User: What surface does this antibody Fv cover on its target, a dinitrogenase iron-molybdenum cofactor biosynthesis domain-containing protein from the Terrabacteria group?

Target: MKFAFLIMGDFNSTTDRAFIHNGQAQIIGVSNIQDATAVAKELYKDGIHCIELCGAFGEAGAKKIIDVTENKIPIGYITHLPEQYEVYKKFFNLNK

Starting antibody: VH: QVQLVESGPGRVKPSQTLSLTCTVSGDSIFNIFNAWNWIRQPAGKELEWIGRIGARGSTYYNPSLKSRVTISVDRSKNEFSLTLNSVTAADTAVYFCGRTFFFFGADYWGQGTLVTVSS VL: AIQMTQSPSTLSASVGDRVTITCRASQDDYIIVAWYQQKPGKAPKLLIYDDSKLASGVPTRFSGSGSGTEFTLTISSLQPDDFASYYCQQQDNPRTFGRGTKVEIK

Structure prediction before any mutation:
């Protein structure tokens, strides 16, 4: 089972990678949706079994990752419990 | 709450360098999830994205301006700056700074500063 | 780079009208859009992000929809405060804006 988490931020997707359990699980920092889709295509070609996405991707971002992986592997993204929404907004200073 | 304020000279002579600073309060310029943008708008014209800079200094520029543009950060002052070289009258515009969280839209904007390029 | 073609450029409408503004991307390259409202002399205000999600404090009469290369902003019942210019923006690199739509009183 090979598994990856993609996190969005000011990252370089080539160097901002961390691996555990002999590379069976990895975390990859991506800089934007185009970078994320390129990484997801690479992972898919290399036989990744599942990709999890940080909450920044949202539904629209997750749909792009599903598309580039041909809707053939599990793709999920993080959501928050309703009671955490205001904590999240305040922590990241969101005007939304 | 986050506030962004543009500052710099309101007038620049042709062929010289336009320099602006955006001072950020209520948020940290080194937050890895934020990007810091410059956008401009000539009077009565459309918005033009100039470029952005991330917390670790990574930059992306509008290809039409890339040869003349530099965006930089000063973490000690919680500021980011725009430098636009070799200006002409076509660079006369209101200049805005803006914060984006991830790839969402810009949710915080400065009020804008007019820069006029004239002799 | 992706061009965002926004239409119409100007729209005359009355209070209570349903208003639709469209943005078309020049190619389908993982386009996700935001929509902004701008009043004269002011900075733009974020209305819609992630294609269809309302920004905080934006009235529910605003909605965004679309996918691929075609995106729309809809105002279900125009209010006096809604006479302004509206811009779409694709949210990747470069962050290209549409040319804007001015919504004027009829």
């Amino acid at each position: 089972m090979k598994f990856a988490f993609l996190i969005m931020g000011d990252f370089n997707s080539t160097t901002d990678r961390a691996f555990i359990h002999n590379g069976q699980a990895q975390i990859i920092g991506v800089s934007n949706i185009q970078d994320a889709t390129a990484v997801a295509k690479e992972l898919y070609k290399d036989g990744i079994h599942c990709i999890e996405l940080c909450g920044a991707f949202g539904e629209a971002g997750a749909k792009k990752i599903i598309d580039v992986t041909e809707n053939k592997i599990p793709i999920g993204y993080i959501t928050h419990l309703p009671e955490q929404y205001e904590v999240y907004k305040k922590f990241f200073n969101l005007n939304k | 709450q986050v506030q962004l304020v543009e500052s710099g000279p309101g007038r620049v002579k042709p062929s010289q360098t336009l320099s602006l600073t955006c001072t950020v309060s209520g948020d940290s310029i080194f937050n890895i999830f934020n990007a810091w943008n410059w956008i401009r708008q000539p009077a009565g014209k459309e918005l033009e994205w100039i470029g952005r800079i991330g917390a670790r200094g990574s930059t992306y520029y509008n290809p039409s301006l890339k040869s003349r543009v530099t965006i930089s950060v000063d973490r000690s002052k919680n500021e980011f700056s725009l430098t636009l070289n070799s200006v002409t009258a076509a660079d006369t515009a209101v200049y805005f700074c803006g914060r984006t969280f991830f790839f969402f839209g810009a949710d915080y904007w400065g009020q804008g500063t007019l820069v006029t390029v004239s002799s | 780079a992706i061009q965002m073609t926004q239409s119409p450029s100007t729209l005359s409408a009355s209070v209570g009208d349903r208003v639709t503004i469209t943005c078309r991307a020049s190619q389908d390259d993982y386009i996700i859009v935001a929509w902004y409202q701008q009043k004269p002399g002011k900075a733009p205000k974020l209305l819609i992000y992630d294609d269809s999600k309302l920004a905080s404090g934006v009235p529910t009469r605003f909605s965004g929809s679309g996918s691929g290369t075609e995106f729309t902003l809809t105002i279900s019942s125009l209010q006096p405060d809604d006479f302004a210019s509206y811009y779409c923006q694709q949210q990747d690199n470069p962050r290209t804006f549409g040319r804007g739509t001015k919504v004027e009183i009829k």

Expert: It covers a hydrophobic patch around Met8, Ala56, Phe57 and Phe92, loops bearing Asp10 and Asn93, and helices bearing Gln34 and Lys64. Antibody residues take H: or L: for heavy or light chain, numbered sequentially along each; target residues have no prefix. All structures and binding outcomes here are computed predictions, not measurements.

User: L:Tyr30 rests against Thr37, Lys64 and Val68 and hydrogen-bonds to Lys41. Does L:Tyr30Trp weaken or strengthen the association?

Expert: Neither, in the prediction, so the parent, the best design so far, stays. Tryptophan adds Gln34 and Asp67 contacts and bonds to Thr37 instead of Lys41, apparently an even trade.

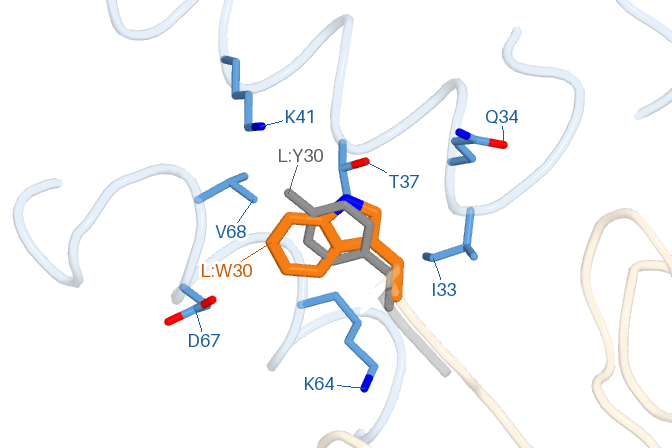
L:Tyr30Trp near Thr37, Lys41 and Lys64, with the old side chain gray, the new orange and target residues blue. Each close-up shows one of several predicted models, with close polar atoms joined by dashes; only those that persist from model to model count as bonds in the text.

User: H:Gly54 grazes Asp10, while L:Asp92 contacts Asn32, Ile33 and Gln34, bonding to the Gln34 backbone. Rate H:Gly54Asp/L:Asp92Leu: helps, hurts, or neutral?

Expert: It hurts predicted binding greatly and is dropped. No reliable pose emerges. Repulsion from Asp10 or leucine's lack of a polar side chain could contribute.

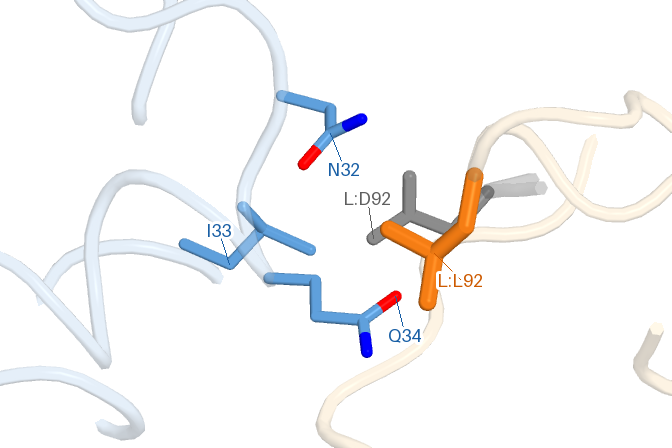
L:Asp92Leu beside Asn32, Ile33 and Gln34.

User: H:Ile32 touches Asp10 and Phe11, pairing backbones with Asp10; H:Arg99 bonds to the Phe92 and Asn93 backbones. Could H:Ile32Leu/H:Arg99Asn weaken the interaction?

Expert: Yes, weakening is predicted, so the parent stays. The new contacts are uncertain. Asparagine may be too short to replace arginine's bonds, though neither substitution is tested alone.

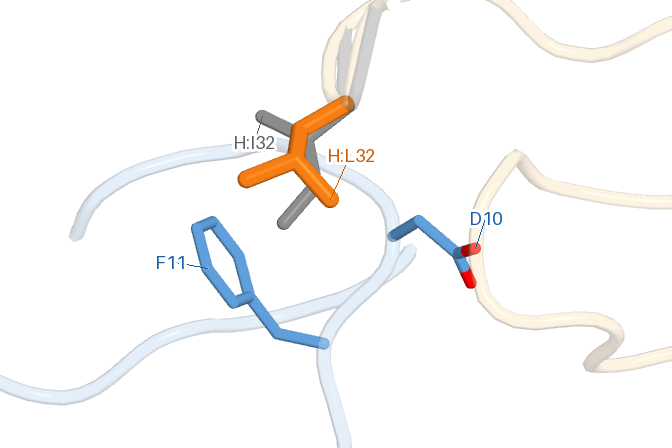
H:Ile32Leu beside Asp10 and Phe11.

User: L:Ser56 lies against Lys96. What consequence does L:Ser56Gln have?

Expert: Essentially none for predicted binding, and it is not kept. Glutamine hydrogen-bonds to Lys89, but H:Asp107 loses its Asn95 contacts, perhaps cancelling the gain.

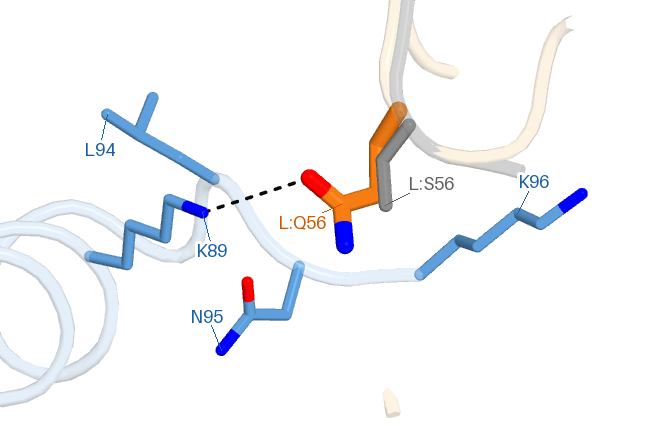
L:Ser56Gln with Lys89, Asn95 and Lys96.

User: H:Phe104, in CDR-H3, touches Ala56 and Lys96, and L:Asp92 lies along Asn32 to Gln34. Does H:Phe104Leu/L:Asp92Lys weaken or strengthen the association?

Expert: It weakens the modelled association sharply and is discarded. With no dependable pose, contacts cannot say whether the lost ring, the reversed charge or both are responsible.

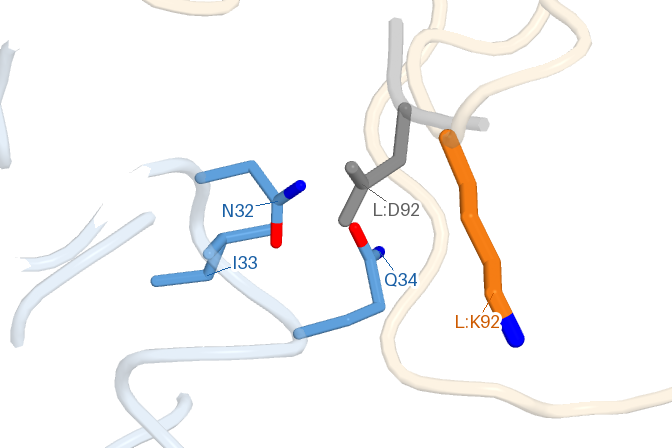
L:Asp92Lys beside Asn32, Ile33 and Gln34.

User: In CDR-H1, H:Asp27 and the H:Gly26 backbone both hydrogen-bond to Asn93. Does H:Gly26Ser/H:Asp27Met help or hurt, or is it neutral?

Expert: Neutral, as modelled, so the parent stands. Serine only brushes Asn93 and methionine leans on it, suggesting those hydrogen bonds are dispensable.

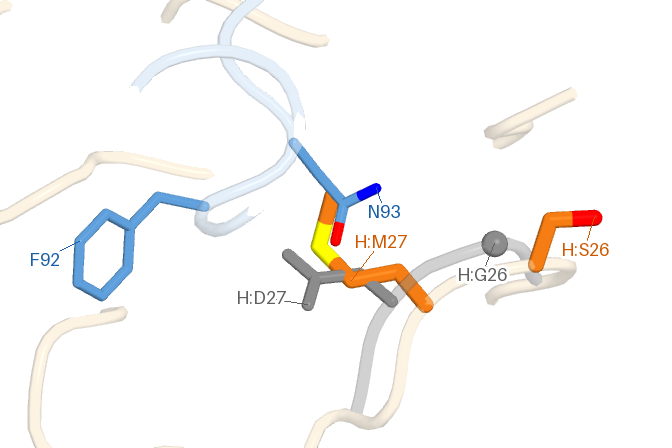
H:Gly26Ser/H:Asp27Met near Phe92 and Asn93.

User: L:Asp51, in CDR-L2, just reaches Ala60. Could L:Asp51Glu weaken the interaction?

Expert: Unlikely; predicted binding stays similar, and the parent remains. The longer glutamate rests on Ala60 and forms a salt bridge with Lys64, while H:Asp107 loses a bond to Asn95. Pairing charges means stripping water from them, which may limit the benefit.

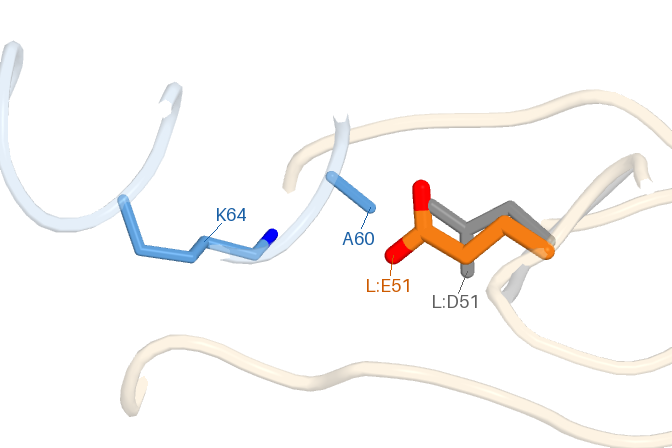
L:Asp51Glu with Ala60 and Lys64.

User: H:Phe33 sits against Phe92, and H:Ser58 hydrogen-bonds to Asp10. What does H:Phe33Tyr/H:Ser58Asp do to binding?

Expert: Binding is predicted to become weaker, so both are dropped. The pose is uncertain. Aspartate may repel Asp10, or the tyrosine hydroxyl may fit poorly beside Phe92.

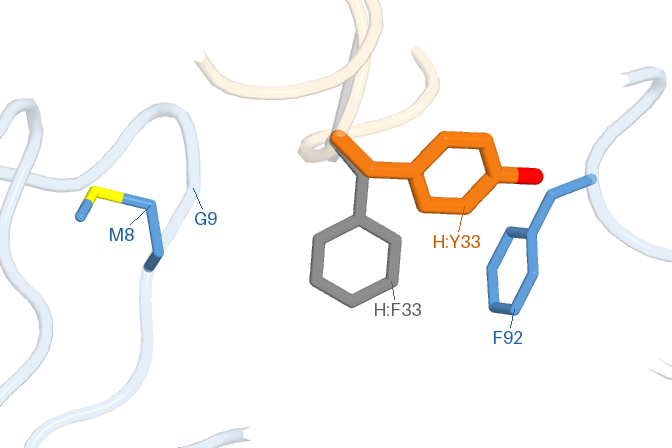
H:Phe33Tyr near Met8, Gly9 and Phe92.

User: H:Ile32 contacts Asp10 and Phe11. Does H:Ile32Tyr alone weaken or strengthen the association?

Expert: It is predicted to do neither and is not kept. Tyrosine lies against Gly9 and Phe11 without the backbone bond to Asp10, so the ring's packing may offset that loss.

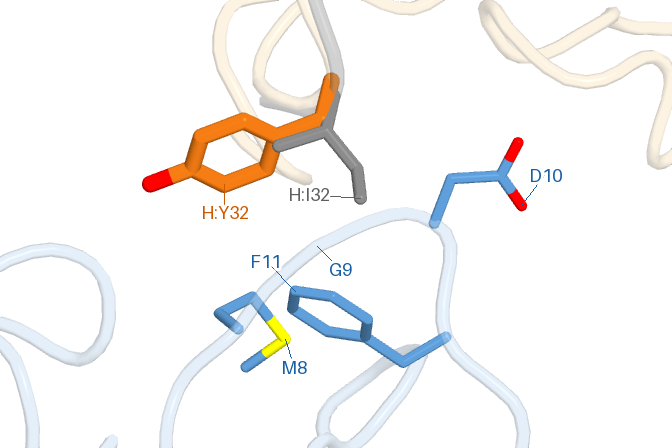
H:Ile32Tyr beside Gly9, Asp10 and Phe11.

User: H:Asp27 both touches and bonds to Asn93. Rate H:Asp27Gln: helps, hurts, or neutral?

Expert: Neutral in the prediction, leaving the parent in place. Glutamine hardly reaches Asn93, and H:Gly26 and H:Asp107 lose their bonds to Asn93 and Asn95. New bonds from the CDR-L1 backbone to Gln34 may compensate.

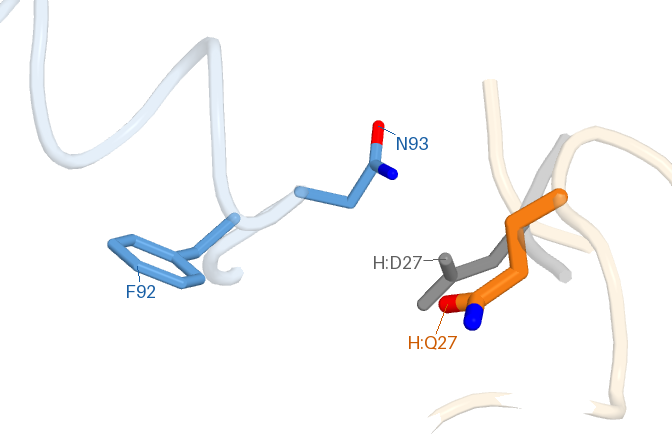
H:Asp27Gln near Phe92 and Asn93.

User: H:Phe104 rests on Ala56 and Lys96, while L:Asp29 hydrogen-bonds to Gln34. Could H:Phe104Tyr/L:Asp29Asn weaken the interaction?

Expert: Unlikely; it is predicted to strengthen it, and this design becomes the parent. Tyrosine stays against Ala56 and adds a hydrogen bond to its backbone. The L:Asn29 and L:Tyr30 backbones now bond to Gln34, although H:Asp107 loses a bond to Asn95 and L:Asp92 leaves Asn32. Better polar pairing at either substituted site could explain the gain.

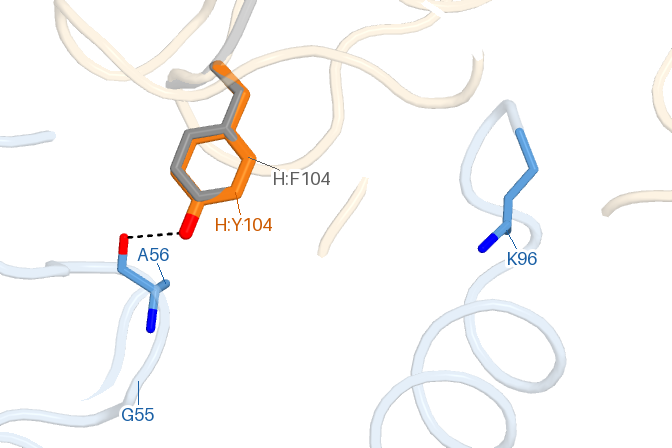
H:Phe104Tyr with Gly55, Ala56 and Lys96.

User: H:Ser58 bonds to Asp10, and L:Asp92 now rests only on Gln34. What consequence does H:Ser58Thr/L:Asp92Ser have?

Expert: Computed binding is about unchanged, so neither is kept. Threonine preserves the Asp10 bond and serine the Gln34 contact. A small polar residue seems enough at each site.

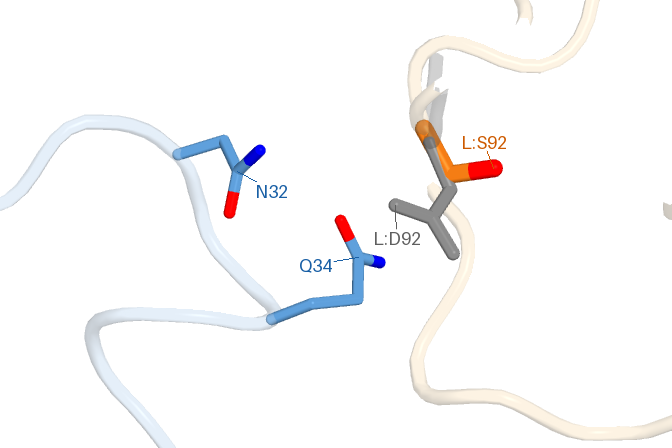
L:Asp92Ser beside Asn32 and Gln34.

User: H:Arg52 skims Asp10; L:Tyr30 touches Thr37 and Lys64 and bonds through its backbone to Gln34. Does H:Arg52Glu/L:Tyr30Lys weaken or strengthen the association?

Expert: It weakens the predicted association, and the parent stays. Glutamate finds no lasting contact. Lysine bonds through its backbone to Lys64 and forms a salt bridge with Asp67, but leaves Gln34 and Thr37, and H:Phe101 loses Tyr88. Removing the ring, or placing an acid near Asp10, may outweigh the new bridge.

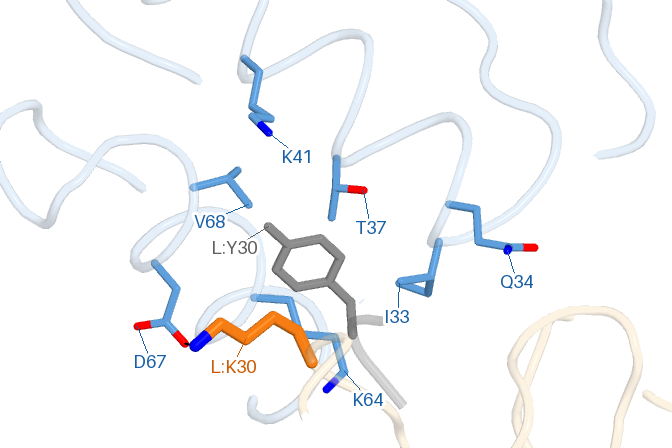
L:Tyr30Lys near Gln34, Thr37, Lys64 and Asp67.

User: The H:Ala55 backbone bonds to Asp10, and H:Phe102 covers Met8 and Ala56. Does H:Ala55Gly/H:Phe102Tyr help or hurt, or is it neutral?

Expert: It helps predicted binding, and both substitutions enter the parent. Glycine and tyrosine make the same contacts as their predecessors, so contacts do not explain the gain, and neither substitution can be credited alone.

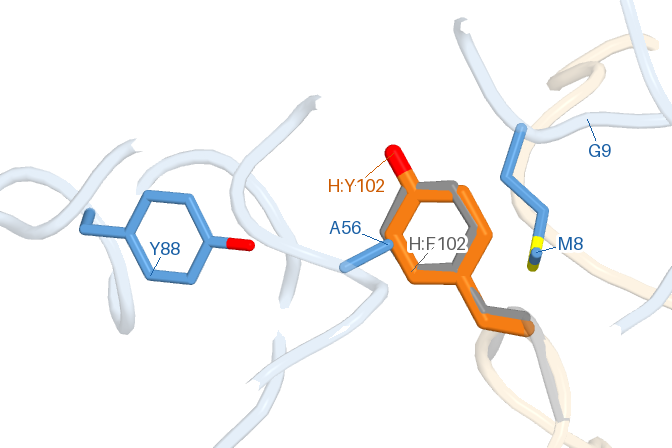
H:Phe102Tyr with Met8, Gly9, Ala56 and Tyr88.

User: H:Asp107, in CDR-H3, now only brushes Asn93, Leu94 and Lys96. Could H:Asp107Gly weaken the interaction?

Expert: Unlikely; stronger binding is predicted, and it is carried forward. Glycine makes no consistent target contact, so the effect is probably indirect, perhaps from a freer loop backbone or the removal of a poorly paired charge.

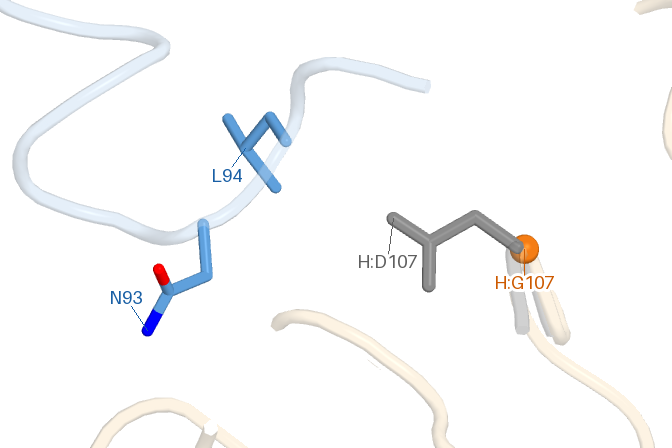
H:Asp107Gly near Asn93 and Leu94.

User: H:Ile32 pairs backbones with Asp10 and touches Phe11; H:Phe103 sits among Met8, Ile33, Ala56 and Phe57. What consequence does H:Ile32Val/H:Phe103Gly have?

Expert: Predicted binding becomes far weaker, and the design is rejected. Valine retains isoleucine's contacts, but glycine scarcely reaches Met8. H:Tyr104 also moves from Ala56 to Leu94, and H:Phe101 loses Tyr88. An emptied hydrophobic site is the likelier cause, though the substitutions are not separated.

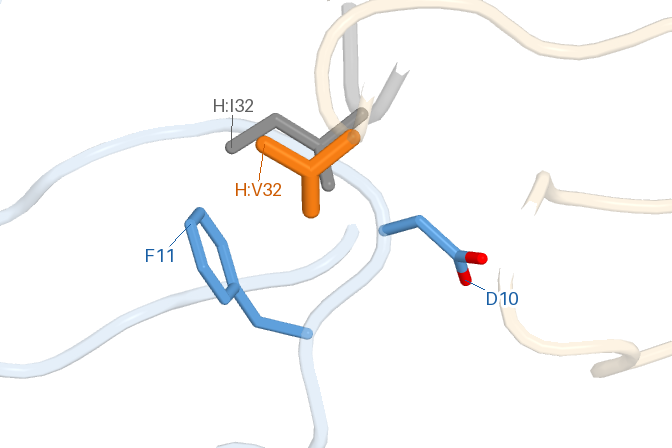
H:Ile32Val beside Asp10 and Phe11.

User: Which design is best overall?

Expert: The one carrying H:Ala55Gly/H:Phe102Tyr/H:Phe104Tyr/H:Asp107Gly/L:Asp29Asn. It is predicted to bind far better than the starting antibody, with moderate confidence in the modelled interface.

Its sequence: VH: QVQLVESGPGRVKPSQTLSLTCTVSGDSIFNIFNAWNWIRQPAGKELEWIGRIGGRGSTYYNPSLKSRVTISVDRSKNEFSLTLNSVTAADTAVYFCGRTFYFYGAGYWGQGTLVTVSS VL: AIQMTQSPSTLSASVGDRVTITCRASQDNYIIVAWYQQKPGKAPKLLIYDDSKLASGVPTRFSGSGSGTEFTLTISSLQPDDFASYYCQQQDNPRTFGRGTKVEIK

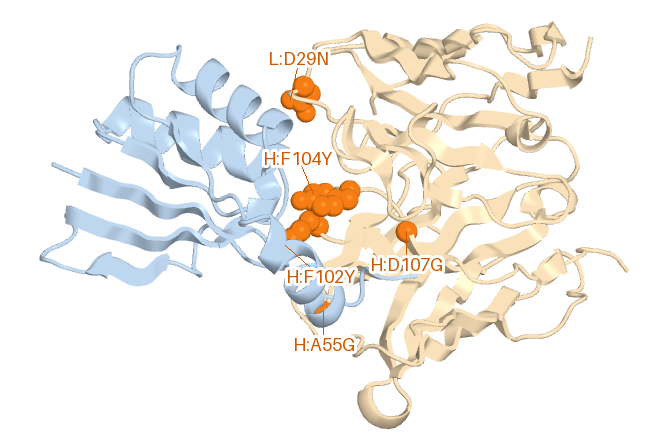
The whole final complex, with the target pale blue, the binder pale orange and side chains that differ from the start as orange spheres.

User: What does this target want from a binder?

Expert: The predictions favor an aromatic CDR-H3 on the hydrophobic patch: H:Phe101 against Tyr88, Phe92 and Leu94, H:Tyr102 and H:Phe103 over Met8 and Ala56, and H:Tyr104 bonding to the Ala56 backbone, with glycine nearby at H:107. Asp10 takes hydrogen-bond donors and positive charge from the H:Gly55 backbone, H:Arg56, and serine or threonine at H:58, while H:Arg99 reaches the Asn93 backbone. In the light chain, the favored design offers backbone bonds to Gln34, an aromatic ring at L:30 and a small polar residue at L:92.

They disfavor acids near Asp10, shrinking H:99, H:103 or H:104, lysine at L:30, and leucine or lysine at L:92, although each warning rests on paired substitutions. Extra polar contacts from L:51 or L:56 bring no clear predicted gain.